The target is a bacterial NUDIX domain-containing protein.

Target sequence: MQVSAGLVMYRVVGNQNLLEVLLVHPGGPYWKRRDAGVWTIPKGNVESGEDILAAAIREFREETGLVPEAPFTCLGEIRQRSGKRVHGWVFRGTCDPGSIRSNSFEIEWPPKSGRRESFPEVDRADFFTVTMARQKILPAEEPFLKRIEQEFGSGSIS

Starting binder: RRRALRRLTRRERRIALRRMRDWFRENGRSDLYEEFMREARSPGSLDDFLRIFARRFDDDIFDFD

Folding the sequences together gives this model.
Amino acid sequence: MQVSAGLVMYRVVGNQNLLEVLLVHPGGPYWKRRDAGVWTIPKGNVESGEDILAAAIREFREETGLVPEAPFTCLGEIRQRSGKRVHGWVFRGTCDPGSIRSNSFEIEWPPKSGRRESFPEVDRADFFTVTMARQKILPAEEPFLKRIEQEFGSGSIS
Amino acid sequence: RRRALRRLTRRERRIALRRMRDWFRENGRSDLYEEFMREARSPGSLDDFLRIFARRFDDDIFDFD
């Protein structure tokens, strides 16, 4: 069974404990016009023999071009319907989302054209409040947002 | 790791597509599934879309016996 690991950057901004999380948008022509429910945390498969947190850090760097900084707080795991596990961590930081540099993949585009085109794995990133992130994020990943809010949200009224 | 992207058989493609459809339905996004199926009407396009989906969302669609 494959195991995946992901890493979330969060920040606290504005006038009172407004949590924001960095989410990433999938690149490629199939996702270009889609927004709600398709953003994800940076994540990917754990390689054979790889430490799970190390995989989360590696995937974050590959997909964003940013170097995450300790300390990392464990968010535990979520289970996909098949029983596959995704382990999550979070760290505090900030960045210019416009500075993201992602690795790439290649597909045939347009369909049936015979042309191979390269696209970024992540085509954009942004910070969202937890409330907005719930609308953007892949529903299966929503539990990570809940756990981040529980850990760092201070119970603030926003 | 790129070598893991072998060509899907016809049976494997049907199973993966059904799993992806079910995933979108369970997440309230059957509209996205329908749009993709209209756009990706060749076996190659379908395989590319399945790989993009699996990469970002759920690679369990490729758990074949």

All structures and binding effects described here are computed, not measured in a laboratory.

Q: What does R1K+R29K+F36M+R55E do to the starting binder?

A: Predicted affinity is lower. The mutations span the N-terminus and helices 2 and 3, but neither sequence docks reliably, so contacts cannot explain the loss.

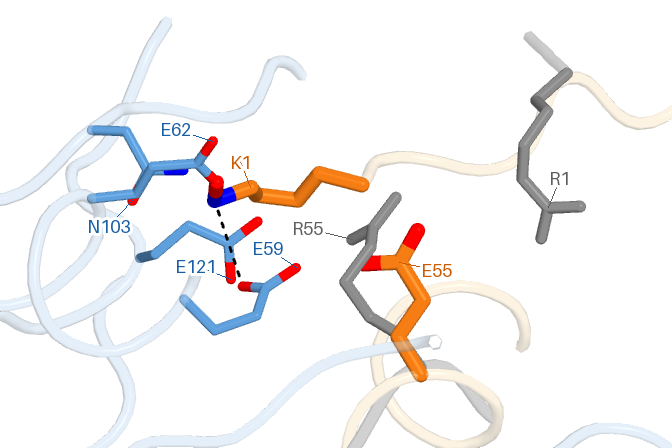
R1K and R55E with target Glu59, Glu62, Asn103 and Glu121, the old binder overlaid on the new pose (old side chains gray, new orange, target blue). These views use one predicted model apiece and draw its polar contacts as dashes; the discussion ignores those that don't recur across predictions.

Q: What about F57Y alone, in helix 3?

A: The predicted effect is neutral. The ring gains a hydroxyl, but the binder still has no dependable placement.

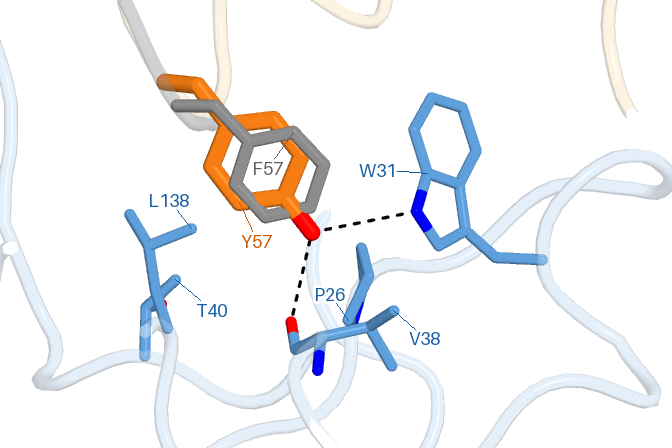
F57Y with target Pro26, Trp31 and Val38.

Q: How does the starting binder respond to S42Y+F49Y+R56M?

A: Predicted affinity is about level. Adding tyrosines to a loop and helix 3 while removing a charge leaves the binding mode unresolved. The start remains the parent sequence.

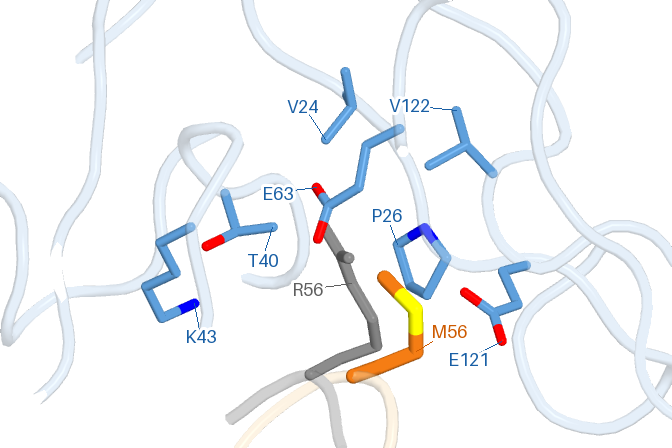
R56M with target Val24, Pro26 and Thr40.

Q: What follows from R29L+I52P+R56F?

A: A large predicted gain, and this design becomes the parent sequence. It now has a defined pose. Leu29 in helix 2 meets target Val38, while in helix 3 Pro52 rests against target Phe105 and Phe56 nestles among target Val24, His25, Pro26, Thr40, Glu121 and Val122. These largely nonpolar surfaces probably suit hydrophobic side chains better than arginines, though no single mutation can be credited.

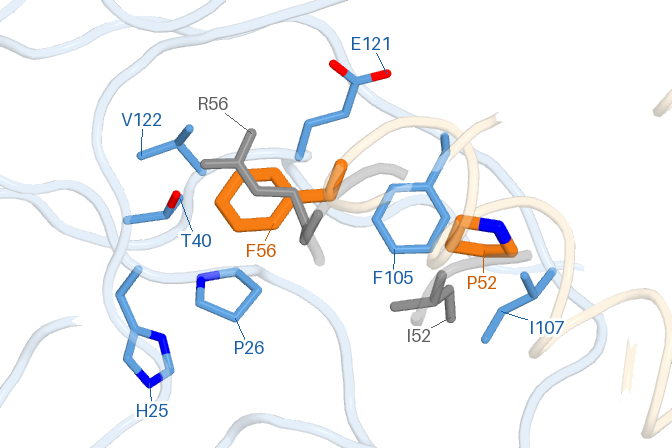
R56F and I52P with target Pro26, Thr40, Phe105 and Val122.

Q: How does L32I+F56Y+F57W compare?

A: The predicted effect is negative. Ile32 keeps leucine's partners, and Tyr56 trades some packing for hydrogen bonds to target Lys43 and Glu121. Trp57 loses phenylalanine's hold on target Pro26, Trp31 and Leu138, perhaps because its double ring is too large.

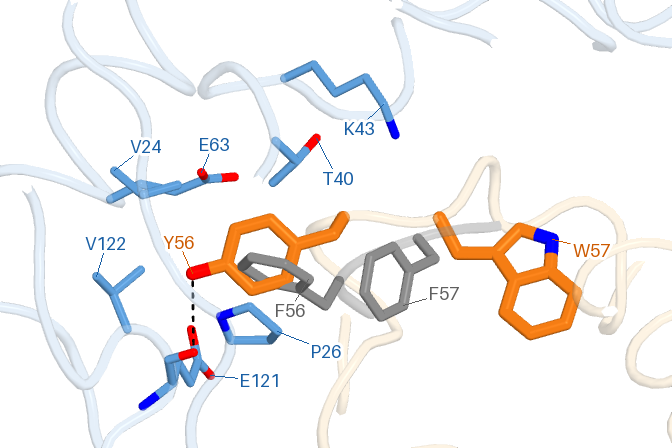
F56Y and F57W with target Pro26, Lys43 and Glu121.

Q: What happens when F36L+F49M+F53L replaces three rings?

A: Predicted affinity falls. Binder positions 36 and 49 still meet target Tyr30, and Leu53 gains contact with target Trp31, but the binder's Asn27 and Phe56 lose some packing. The rings may help hold the helices in place.

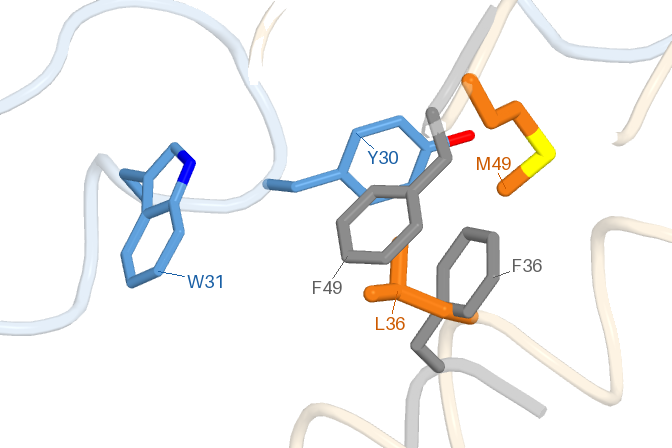
F49M and F36L with target Tyr30 and Trp31.

Q: And F56W alone?

A: It gives a predicted loss. Tryptophan reaches the same target residues except Glu121, suggesting that the extra bulk fits this site less well than phenylalanine.

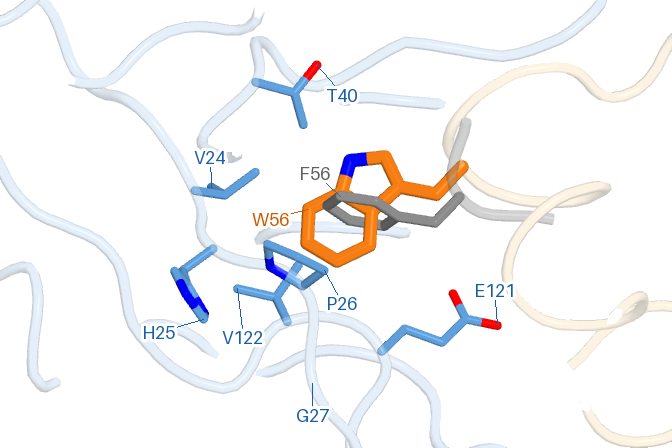
F56W with target Val24, Pro26 and Glu121.

Q: What does E39M do in helix 2?

A: Predicted affinity is higher, and the mutation is kept. Glutamate only grazes target Tyr30, whereas methionine lies against it, plausibly because a flexible nonpolar chain suits an aromatic surface. The binder's Phe36 and Arg55 also pick up target Trp31 and Glu121, respectively.

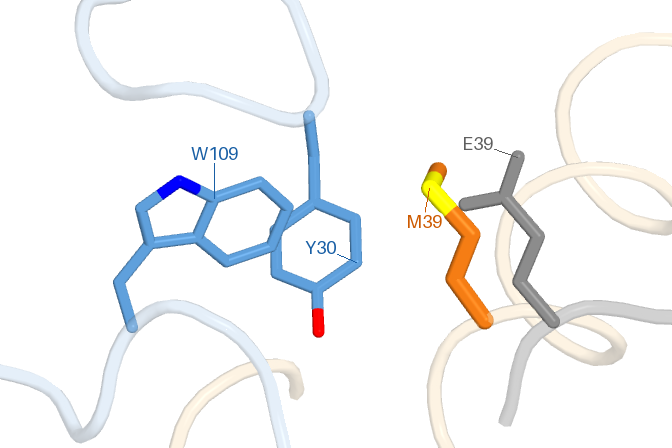
E39M with target Tyr30 and Trp109.

Q: How does F24W+R41L+F49H+D59S fare?

A: The predicted loss is large. His49 adds hydrogen bonds to target Tyr30 and Glu108, and Ser59 to target Asn45 and Lys84. However, binder Asn27 loses its bond to target Ala140, and binder Phe36 and Asp48 lose packing. The new polar contacts may not repay the cost of shedding water.

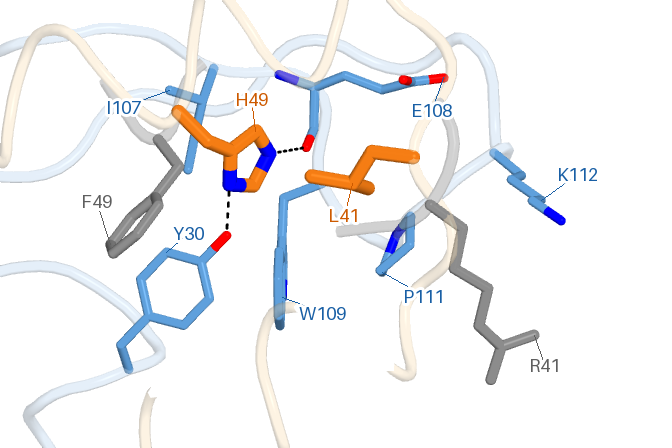
F49H and R41L with target Tyr30, Glu108 and Pro111.

Q: What is the effect of L29M+S45D+D48V?

A: Predicted affinity is much lower. In helix 3, Val48 cannot reproduce aspartate's salt bridge to target Arg116, and the hydrogen bond to the target's Glu108 backbone goes too. Met29 leaves target Val38, and binder Asn27 again loses its hydrogen bond. Any of these could contribute.

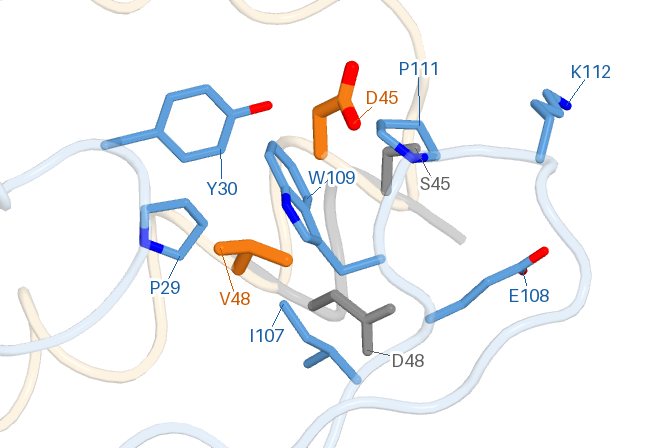
D48V and S45D with target Tyr30, Ile107 and Glu108.

Q: What comes of D48E+F56V+F57G, all in helix 3?

A: A strongly negative predicted effect, with no reliable pose remaining. Removing both rings that cover target Pro26 and Thr40 is a likely cause, though the longer acid at binder position 48 may also matter.

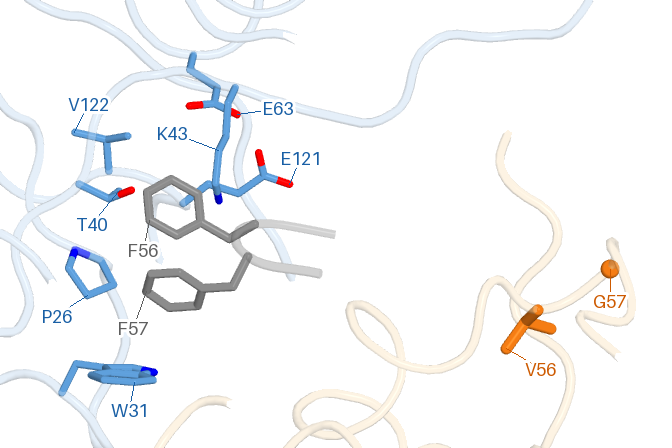
F56V and F57G overlaid on the parent sequence's pose, with target Pro26, Trp31 and Thr40.

Q: What does F53M do by itself?

A: Predicted affinity drops sharply. Methionine touches target Trp31 more than phenylalanine does, yet binder Asp48 loses target Ile107 and its bond to Glu108, and binder Phe56 loses target Glu121. Phe53 may therefore brace helix 3 while making little direct contact.

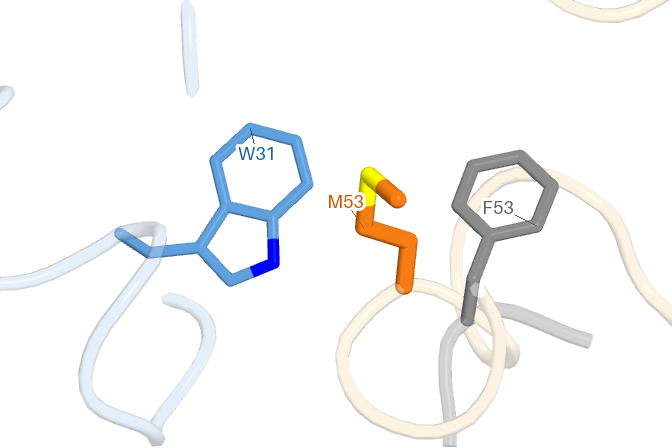
F53M with target Trp31.

Q: How does R25E+D31G+R41G+F57Y turn out?

A: The predicted effect is positive, making this the new parent sequence. Tyr57 retains phenylalanine's contacts and adds a hydrogen bond to the target's Val38 backbone. Gly31 gives up a salt bridge to target Arg34, which binder Glu35 takes over, while Glu25 and Gly41 only brush the target. F57Y is neutral in the starting binder, so its hydroxyl may help only once the binder is seated, or the other mutations may be responsible.

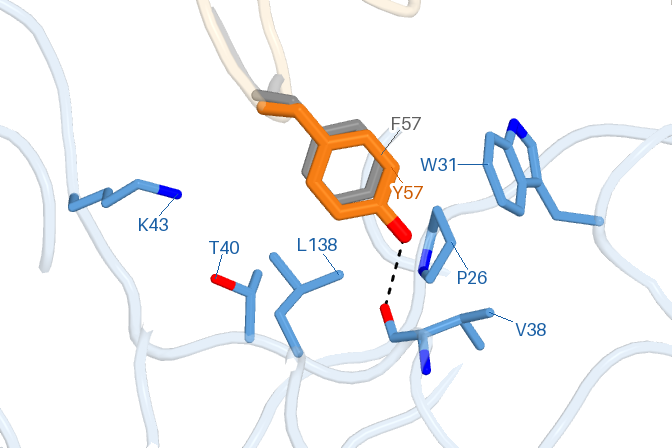
F57Y with target Trp31, Val38 and Lys43.

Q: What about F24M+L32I+D58H+D63S?

A: This design shows a predicted loss. Met24 and Ile32 still meet target Trp31, but His58 in the tail reduces a salt bridge with target Lys84 to simple packing. That lost charge pairing may matter, as may binder Tyr57's lost backbone bond to target Lys43.

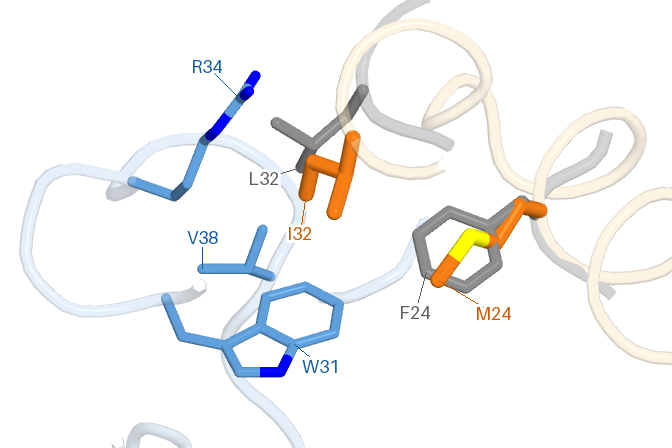
L32I and F24M with target Trp31, Arg34 and Val38.

Q: What does N27I do in helix 1?

A: Predicted affinity is far lower. Asparagine touches target Leu138 and Pro139 and hydrogen-bonds to the Ala140 backbone, whereas isoleucine keeps only Pro139. The binder's Glu26 and Leu29 also lose contacts, suggesting that the amide anchors this whole region.

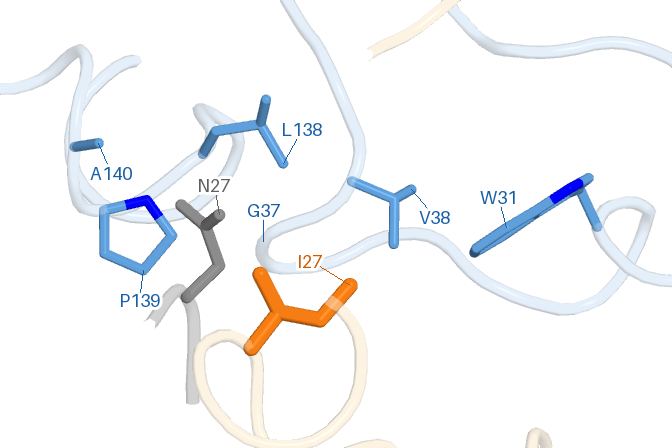
N27I with target Leu138, Pro139 and Ala140.

Q: How does A4P+R18A+F36I compare?

A: There is essentially no predicted change, and the parent sequence stays. Binder positions 4 and 18 make no lasting target contact. Ile36 keeps target Tyr30 but loses Trp31, apparently at little cost.

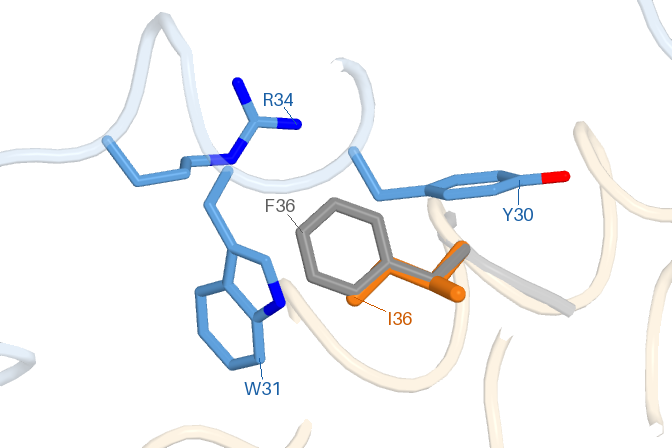
F36I with target Tyr30, Trp31 and Arg34.

Q: What results from N27F+M39W+F53L?

A: A large predicted loss, and the binder no longer docks reliably. Removing its Asn27 amide is a plausible cause, given N27I, but the bulkier Trp39 and the missing Phe53 ring could contribute.

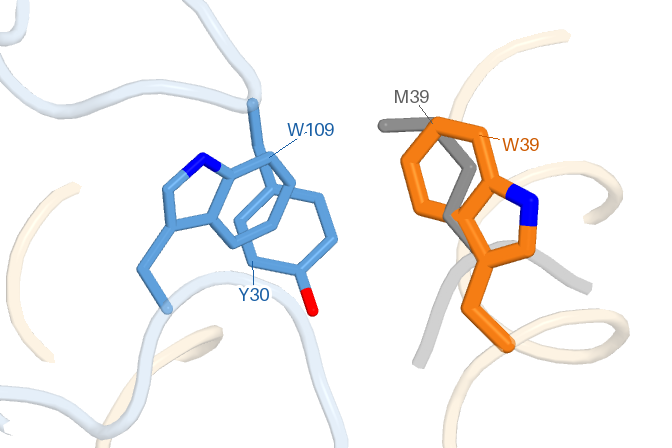
M39W overlaid on the parent sequence's pose, with target Tyr30 and Trp109.

Q: What does R10P do in helix 1?

A: Predicted affinity is about the same, and the mutation is not kept. Neither side chain engages the target. Binder Tyr57 loses its backbone bond to target Lys43, suggesting that this bond is dispensable.

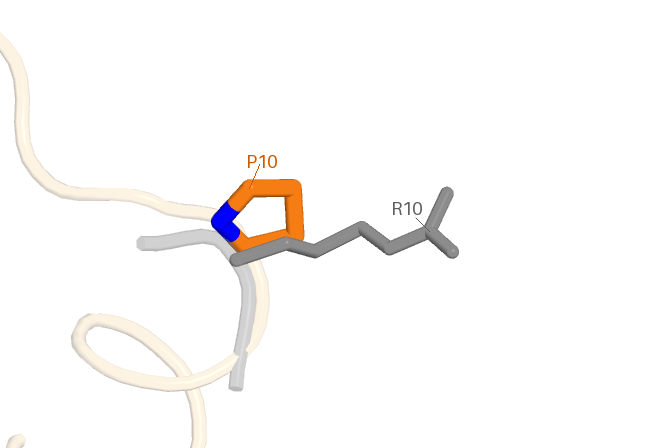
R10P, with no target residue near enough to draw.

The best design combines R25E+R29L+D31G+E39M+R41G+I52P+R56F+F57Y, and its predicted affinity is far higher than the starting binder's.

Final sequence: RRRALRRLTRRERRIALRRMRDWFEENGLSGLYEEFMRMAGSPGSLDDFLRPFARFYDDDIFDFD

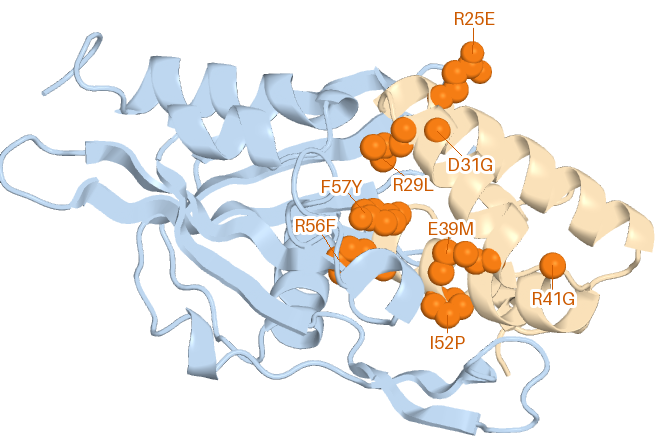
The final complex, with the target pale blue, the binder pale orange and mutated side chains as orange spheres.

The predictions favor a binder with two rings over target Pro26 and Thr40: phenylalanine at position 56, and at 57 a tyrosine that can reach the target's Val38 backbone. Nonpolar side chains extend this core, with Leu29 on target Val38, Pro52 on target Phe105, and Phe24, Leu32, Phe36, Met39 and Phe49 around target Tyr30 and Trp31. Phe53 appears to support the arrangement.

At the edges, the favored designs keep Asn27 for the target's Ala140 backbone, and acids at positions 48 and 58 for target Arg116 and Lys84. The predictions argue against tryptophan at 56, methionine at 53 and hydrophobic replacements for Asn27. Less certainly, since those mutations come in groups, they also argue against removing these acids or placing tryptophan or glycine at 57.